Client: The target is an archaeal tetratricopeptide repeat protein: MEQENHPLDGDLELKAREARVYVIAGEGYLKERWYSQADSCFYNALLLQPDNLDANLGIGQIHLESRAYAKAAERFQKALDLNPEHTRAQKCYTLAMELNAESKDDHTSSIRRIYEADVSEKTVN

The starting nanobody, numbered sequentially along its chain, is: QVQLVESGGGLVQAGGSLRLSCAASGSISSNALWGWYRQAPGKQRELVAAILSNGFTVYADSVKGRFTLSRDNAKNTVYLQMNSLKPEDTAVYYCNVFDNRDYWGQGTQVTVSS

A model of the two together, with the target as the first chain:
Amino acid sequence: MEQENHPLDGDLELKAREARVYVIAGEGYLKERWYSQADSCFYNALLLQPDNLDANLGIGQIHLESRAYAKAAERFQKALDLNPEHTRAQKCYTLAMELNAESKDDHTSSIRRIYEADVSEKTVN
Amino acid sequence: QVQLVESGGGLVQAGGSLRLSCAASGSISSNALWGWYRQAPGKQRELVAAILSNGFTVYADSVKGRFTLSRDNAKNTVYLQMNSLKPEDTAVYYCNVFDNRDYWGQGTQVTVSS
Repeated sequence: MEQENHPLDGDLELKAREARVYVIAGEGYLKERWYSQADSCFYNALLLQPDNLDANLGIGQIHLESRAYAKAAERFQKALDLNPEHTRAQKCYTLAMELNAESKDDHTSSIRRIYEADVSEKTVN
Repeated sequence: QVQLVESGGGLVQAGGSLRLSCAASGSISSNALWGWYRQAPGKQRELVAAILSNGFTVYADSVKGRFTLSRDNAKNTVYLQMNSLKPEDTAVYYCNVFDNRDYWGQGTQVTVSS
């Protein structure tokens, strides 16, 4: 009986399937906005399969909804490194980068608004 | 050689309960992944519930809170307790064990009448 049974290959496939179970659970928690539980599930998926694309997407989504835009972009970039053609990862990366830039612009806007108010008071006769 | 034998299916009224059993013959690793899937006519097979070796259990959204998966390691058996059954739960239910390869049961019919 000639079979190429490799315990490491079977172990890797088991880990991938177990990671899938954690991803499914994490996606369920994320849908209900149970962020702590979702994060734990996605992290367990990454412990089993460090290059799990769906787990990185899940953590990125948690970061987006927590307004941690730079951290979200990092996670979506990791998903894109794994699959550059992933449509959701592309859209979410772009959104995270845009929201991150808006946060900086909002601060800049506030500083300019204060400056403009001061200039207006100076020109009052 | 591993064979899976499912039992416990049948016809039940909506709101009723059934308990499915899946017993494995042969050697199954303590690290094996056990699960139940179902397939309704004209639909794709979908995951119902799965249990990891550490006891972590996941359920499909459509059955969460109604179904409970448990395992008896001494008997090489998993159980699916199905409560508050709905007509949309009507399907052939398949036991799956992954232990270096997939093992599938032949399926057991569950029919939930209105």

Consultant: Every structure and binding outcome here is predicted, and none is measured.

Client: Does F98V improve binding, or is it a liability?

Consultant: It's a major predicted liability. The binder's F98, in CDR3, rests against E13, L14 and R17 on a target helix. With valine, no reliable binding pose emerges, probably because the short side chain cannot cover the same surface.

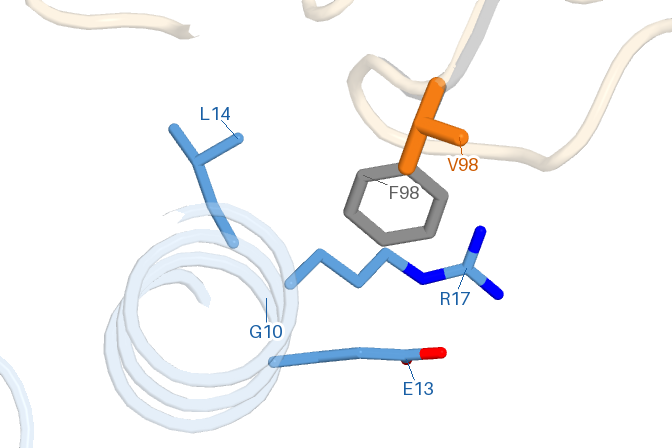
F98V laid onto the earlier pose beside target G10, E13, L14 and R17, with the old side chain gray, the new one orange and target residues blue. Here and below, any dashes link polar atoms that lie close in one sampled model; a bond that most other predictions lack is treated as absent in the text.

Client: Does D102T gain or lose affinity against the template, our best design so far?

Consultant: It loses a great deal of predicted affinity. D102 in CDR3 forms a salt bridge with the target's R17. Threonine has no charge to offer, and the complex becomes uncertain, suggesting that this pairing anchors the loop.

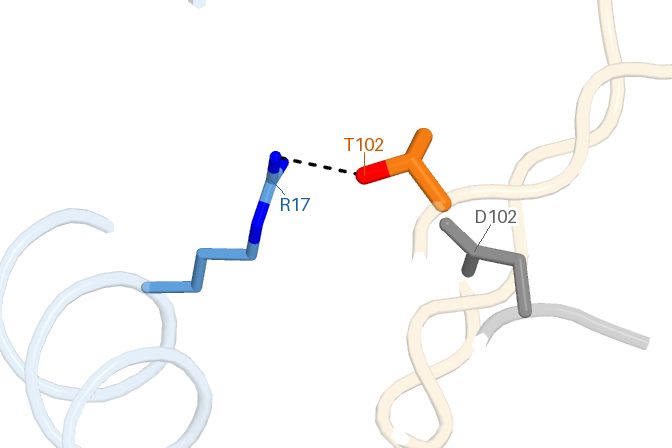
D102T beside target R17.

Client: Is L52D likely to be harmful to binding?

Consultant: Yes, it's predicted to be very harmful. L52 in CDR2 lies against the target's E18, V21 and Y22. Aspartate yields no dependable pose, plausibly because it puts a negative charge in a largely greasy site next to E18.

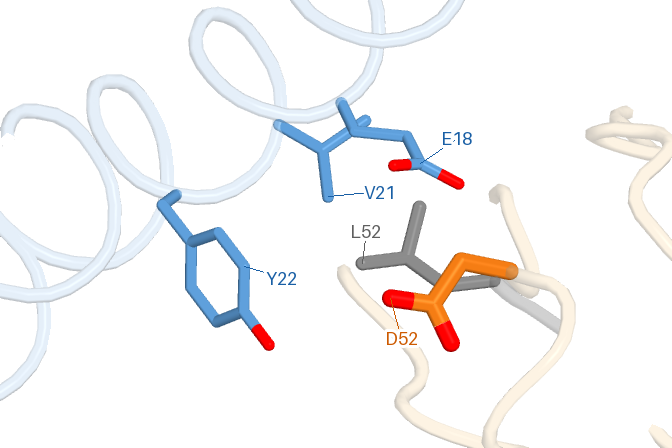
L52D laid onto the earlier pose, with target E18, V21 and Y22.

Client: Does L52F compromise binding relative to the template?

Consultant: Yes, severely, in the prediction. Phenylalanine reaches the same target residues, but the binder shifts. Its N54 loses a hydrogen bond to target Y22, its F56 leaves target V21 and A25, and its D61 approaches the like-charged target E32. New contacts, from binder L33 to target E18 and binder Y37 to target R17, apparently don't compensate.

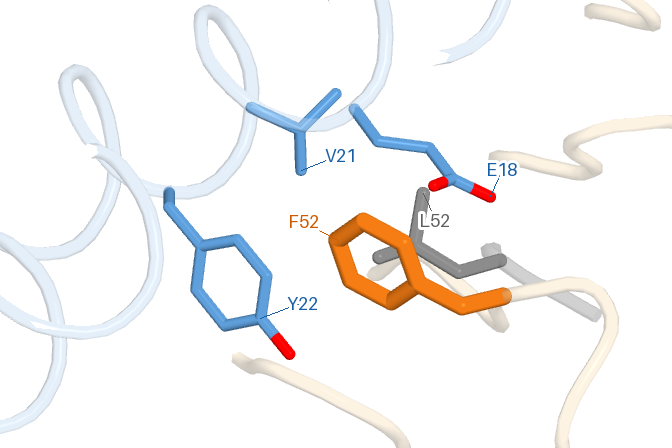
L52F with target E18, V21 and Y22.

Client: Does N54Y help binding, or is it a liability?

Consultant: It's a serious predicted liability. N54 in CDR2 hydrogen-bonds to the target's Y22, and the tyrosine candidate has no convincing pose. Tyrosine can hydrogen-bond too, but its hydroxyl probably extends too far to replace the compact amide.

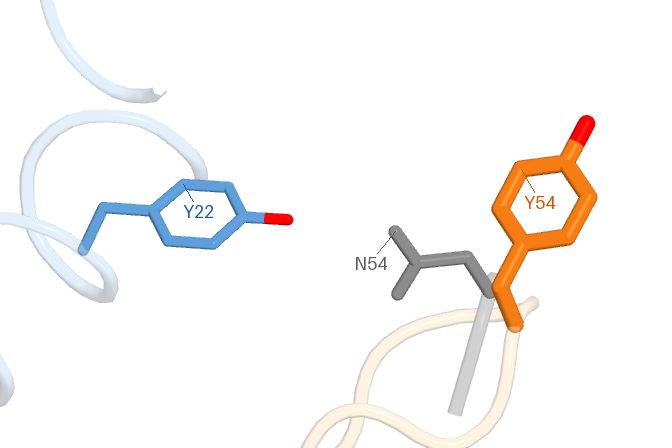
N54Y laid onto the earlier pose, with target Y22.

Client: Does the L52W candidate gain or lose affinity?

Consultant: Predicted affinity falls sharply. Leucine's fit against target E18, V21 and Y22 gives way to no well-defined complex. Together with phenylalanine, this suggests that the site has little room for aromatic rings.

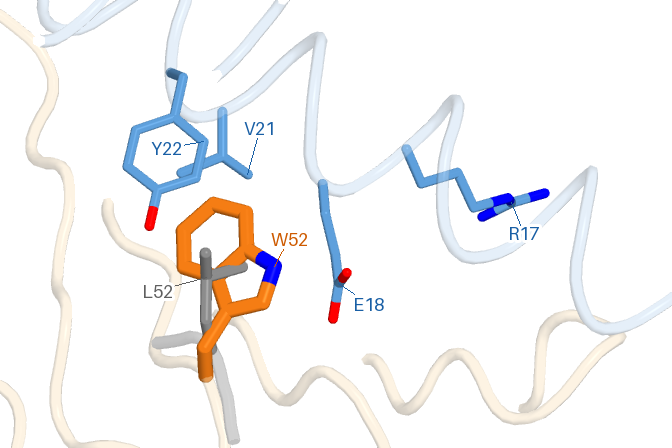
L52W laid onto the earlier pose, with target R17, E18, V21 and Y22.

Client: Is S53K likely to harm binding?

Consultant: No, it's predicted to be beneficial, and it joins the template. Serine and lysine at this CDR2 position both only graze the target's E18, so the contacts don't explain the gain. Attraction between opposite charges may contribute, though no salt bridge appears.

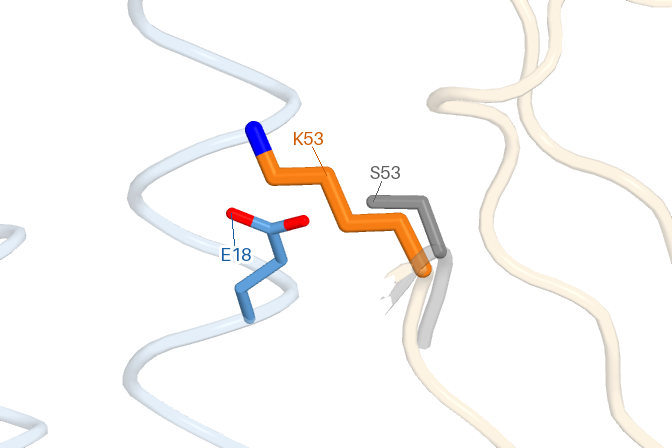
S53K beside target E18.

Client: Does L52M compromise binding relative to that new template?

Consultant: Yes, predicted binding is weaker. Methionine keeps the contacts with target E18, V21 and Y22, but the hydrogen bond from binder N54 to Y22 disappears. Leucine's branched shape may hold the loop in place better than a flexible chain does.

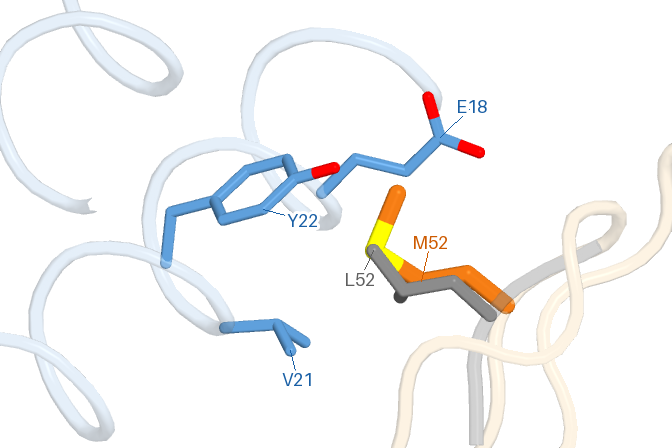
L52M with target E18, V21 and Y22.

Client: Is L33F+L52G an improvement or a liability?

Consultant: A large predicted liability. In the template, L33 in CDR1 touches target R17 and V21, while L52 covers E18, V21 and Y22. The candidate has no trustworthy pose. The ring may crowd one spot and glycine leave a hollow at the other, but their effects can't be separated.

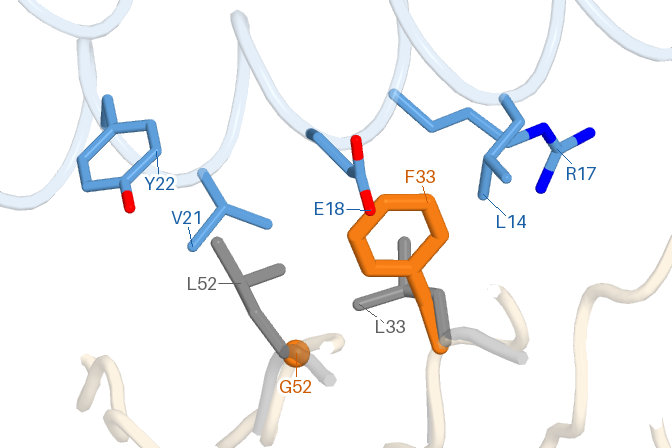
L33F+L52G laid onto the earlier pose, with target L14, R17, E18, V21 and Y22.

Client: Does K53Y+F56T gain or lose affinity?

Consultant: It loses predicted affinity. In CDR2, F56 lies on target V21, Y22 and A25, whereas threonine finds no lasting contact. The binder docks differently: position 53 leaves the edge of target E18, and its tyrosine meets G28, Y29, E32 and W34, hydrogen-bonding to E32 and the G28 backbone. Losing the F56 ring may release the original pose, though neither substitution is isolated.

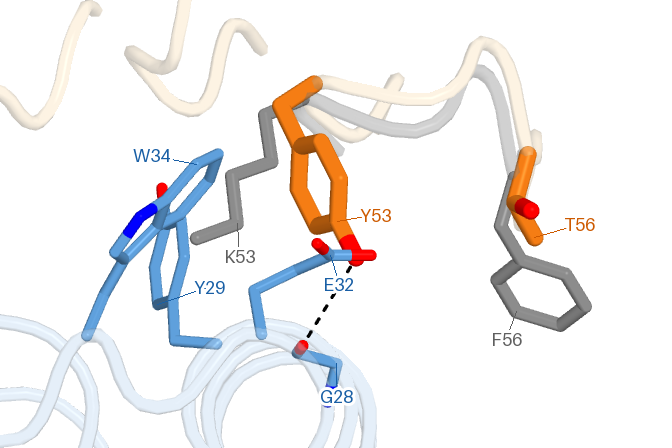
K53Y+F56T with the old binder laid onto the new pose, showing target G28, Y29, E32 and W34.

Client: Is N31D+V58F likely to be harmful?

Consultant: Yes, the predicted harm is large. Binder position 31, in CDR1, only brushes target L14 and E18 with either residue. Phenylalanine at 58, in CDR2, keeps valine's contacts with target V21, I24 and A25, but the pose moves and the salt bridge from framework D61 to target K31 breaks. Extra bulk is a plausible cause, although this pair alone can't establish that.

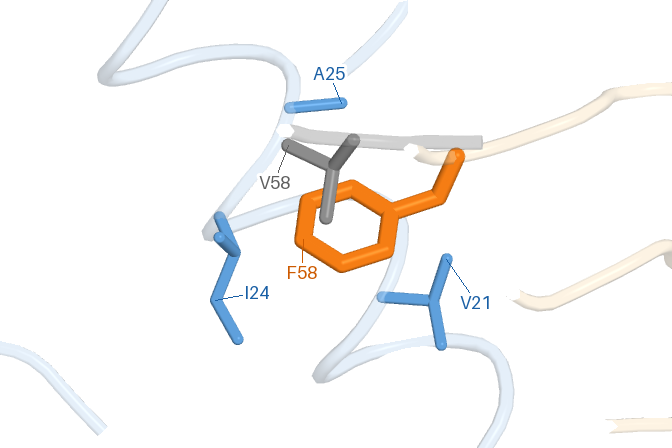
V58F with target V21, I24 and A25.

Client: Does N96G compromise binding?

Consultant: Yes, the prediction is far worse. N96 in CDR3 has only a glancing contact with target R17, yet glycine leaves the pose unresolved. So small a contact doesn't explain this; added flexibility at the loop's base might.

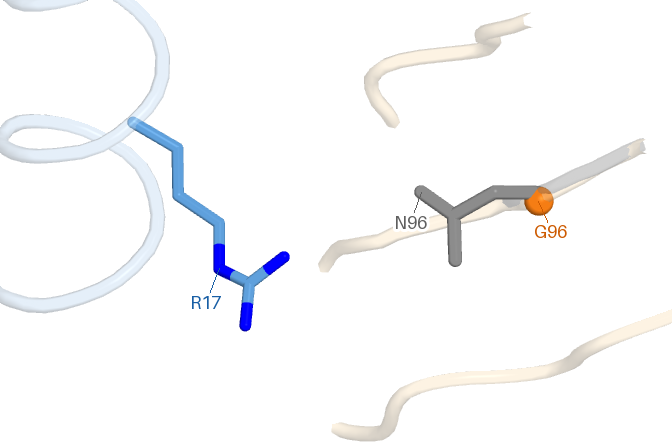
N96G laid onto the earlier pose, with target R17.

Client: Does F98T improve binding, or is it a liability?

Consultant: It's a severe predicted liability. Threonine keeps target L14 but gives up E13 and R17. As the binder shifts, its L33 trades target R17 for E18, its L52 leaves E18, and its N54 loses the bond to Y22, while its Y37 picks up R17. As with valine, a small side chain seems unable to replace the ring.

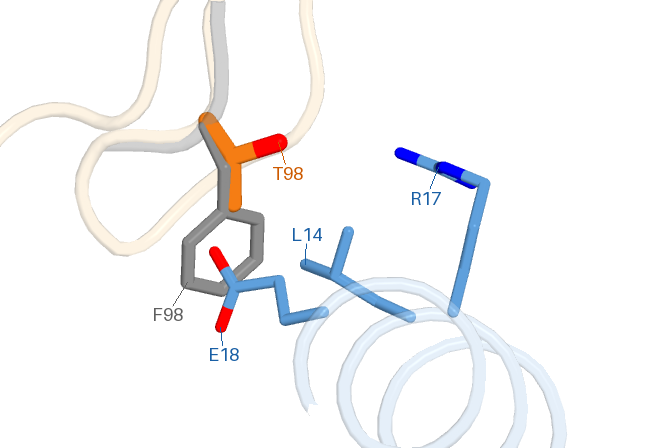
F98T with the old binder laid onto the new pose, showing target L14, R17 and E18.

Client: Does N31D+N100Q gain or lose affinity?

Consultant: It gains predicted affinity, and both substitutions enter the template. Binder D31 still only skims target L14 and E18. In CDR3, N100 hardly reaches target G10, whereas the longer glutamine settles against it and hydrogen-bonds to target D11. That reach may explain the gain, though neither change is tested alone. N31D's presence here also makes V58F the likelier cause of the earlier loss.

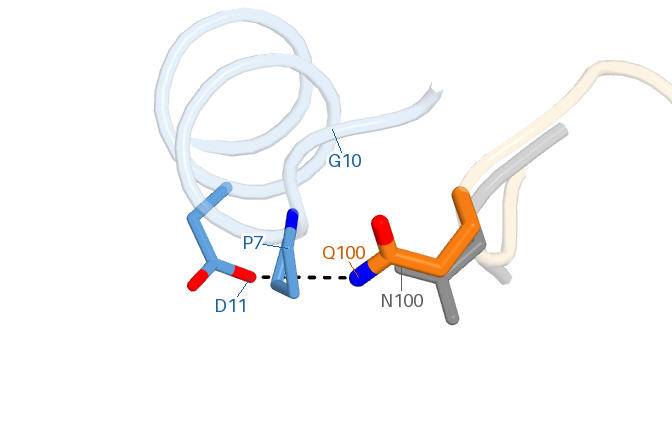
N100Q with target P7, G10 and D11.

Client: Is K53R+R101S likely to hurt binding?

Consultant: Yes, it's expected to hurt badly. Binder K53 lightly touches target E18, and R101 in CDR3 lightly touches target N5, yet the candidate has no credible pose. These marginal contacts don't account for it. Removing the charge at 101 or changing the shape at 53 could be responsible.

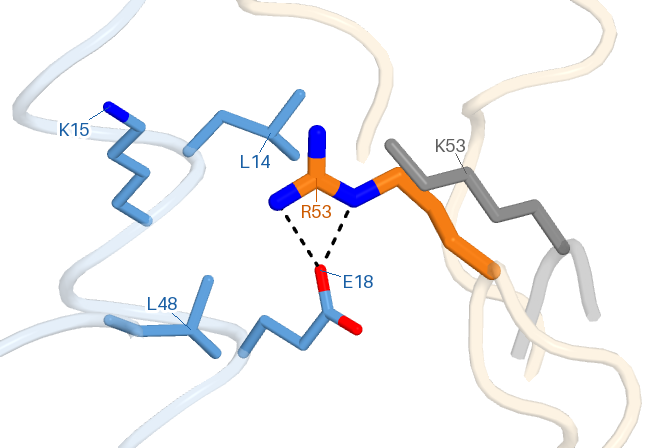
K53R with target L14, K15, E18 and L48.

Client: Does V58A compromise binding relative to the template?

Consultant: No, it's a predicted improvement and is carried forward. Alanine gives up target I24 but keeps V21 and A25, and the binder's A50 now reaches V21. A smaller side chain probably lets this face sit closer to the helix, which also fits the loss with the candidate carrying V58F.

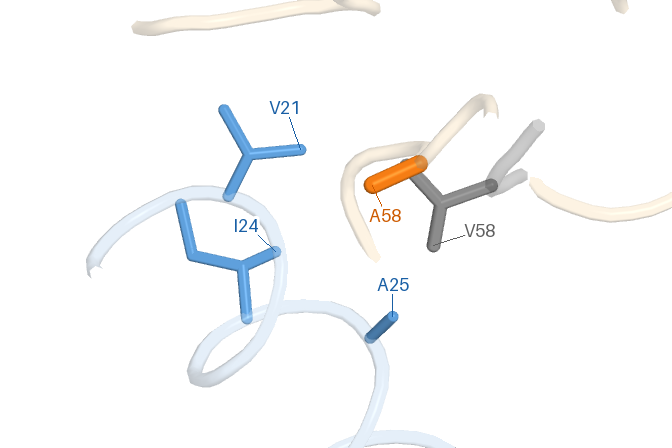
V58A with target V21, I24 and A25.

Client: Does L33Y improve binding, or is it a liability?

Consultant: It's a predicted liability, so L33 stays. Tyrosine keeps target R17 but loses V21. Binder A50 also leaves V21, and binder Q100 comes off target G10. The binder's N96 gains a hydrogen bond to R17 and its F98 reaches G10, but the larger ring appears to spoil the close fit around V21.

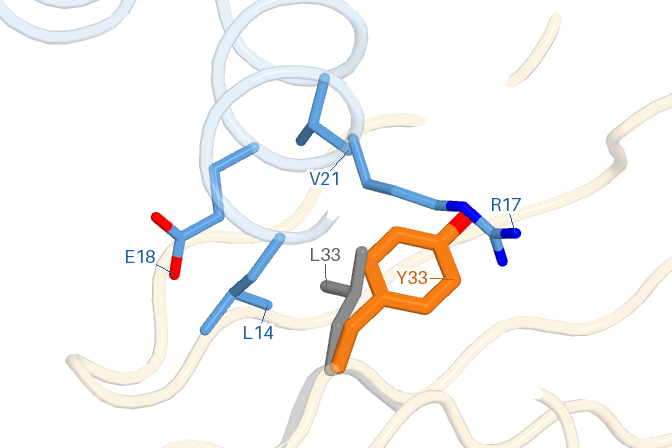
L33Y with target L14, R17, E18 and V21.

Client: Which design comes out best overall?

Consultant: The one carrying N31D+S53K+V58A+N100Q, predicted to bind far better than the start, with a confidently modelled interface: QVQLVESGGGLVQAGGSLRLSCAASGSISSDALWGWYRQAPGKQRELVAAILKNGFTAYADSVKGRFTLSRDNAKNTVYLQMNSLKPEDTAVYYCNVFDQRDYWGQGTQVTVSS

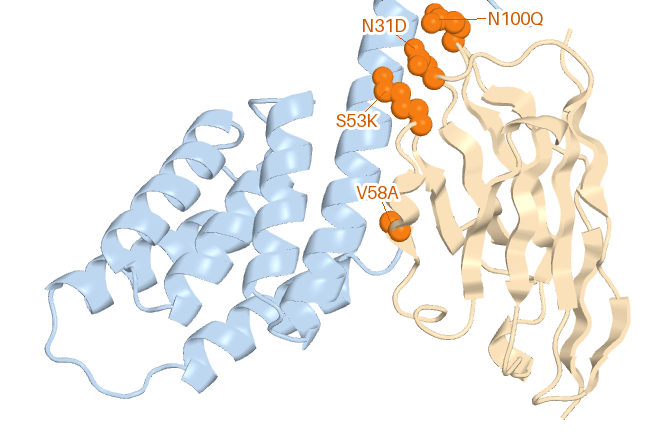
The whole final complex, with the target pale blue, the binder pale orange and side chains that differ from the start as orange spheres.

Client: What does this target want from a binder?

Consultant: The predictions favor a close hydrophobic fit around the target's V21, Y22 and A25. On the binder, that means leucines at 33 and 52, phenylalanine at 56, and small alanines at 50 and 58. Binder F98 supplies a broad ring against target E13, L14 and R17.

Polar contacts surround that core: binder D102 pairs with target R17, binder D61 with target K31, and binder N54 with target Y22. Binder Q100 reaches target G10 and D11, and its backbone bonds to target N5. Lysine is favored over serine at binder position 53, for reasons the contacts leave open.

The predictions disfavor aromatic rings at binder positions 33, 52 and 54, and probably 58. They also disfavor aspartate or methionine at 52, small side chains at 98, glycine at 96, and losing the negative charge at 102.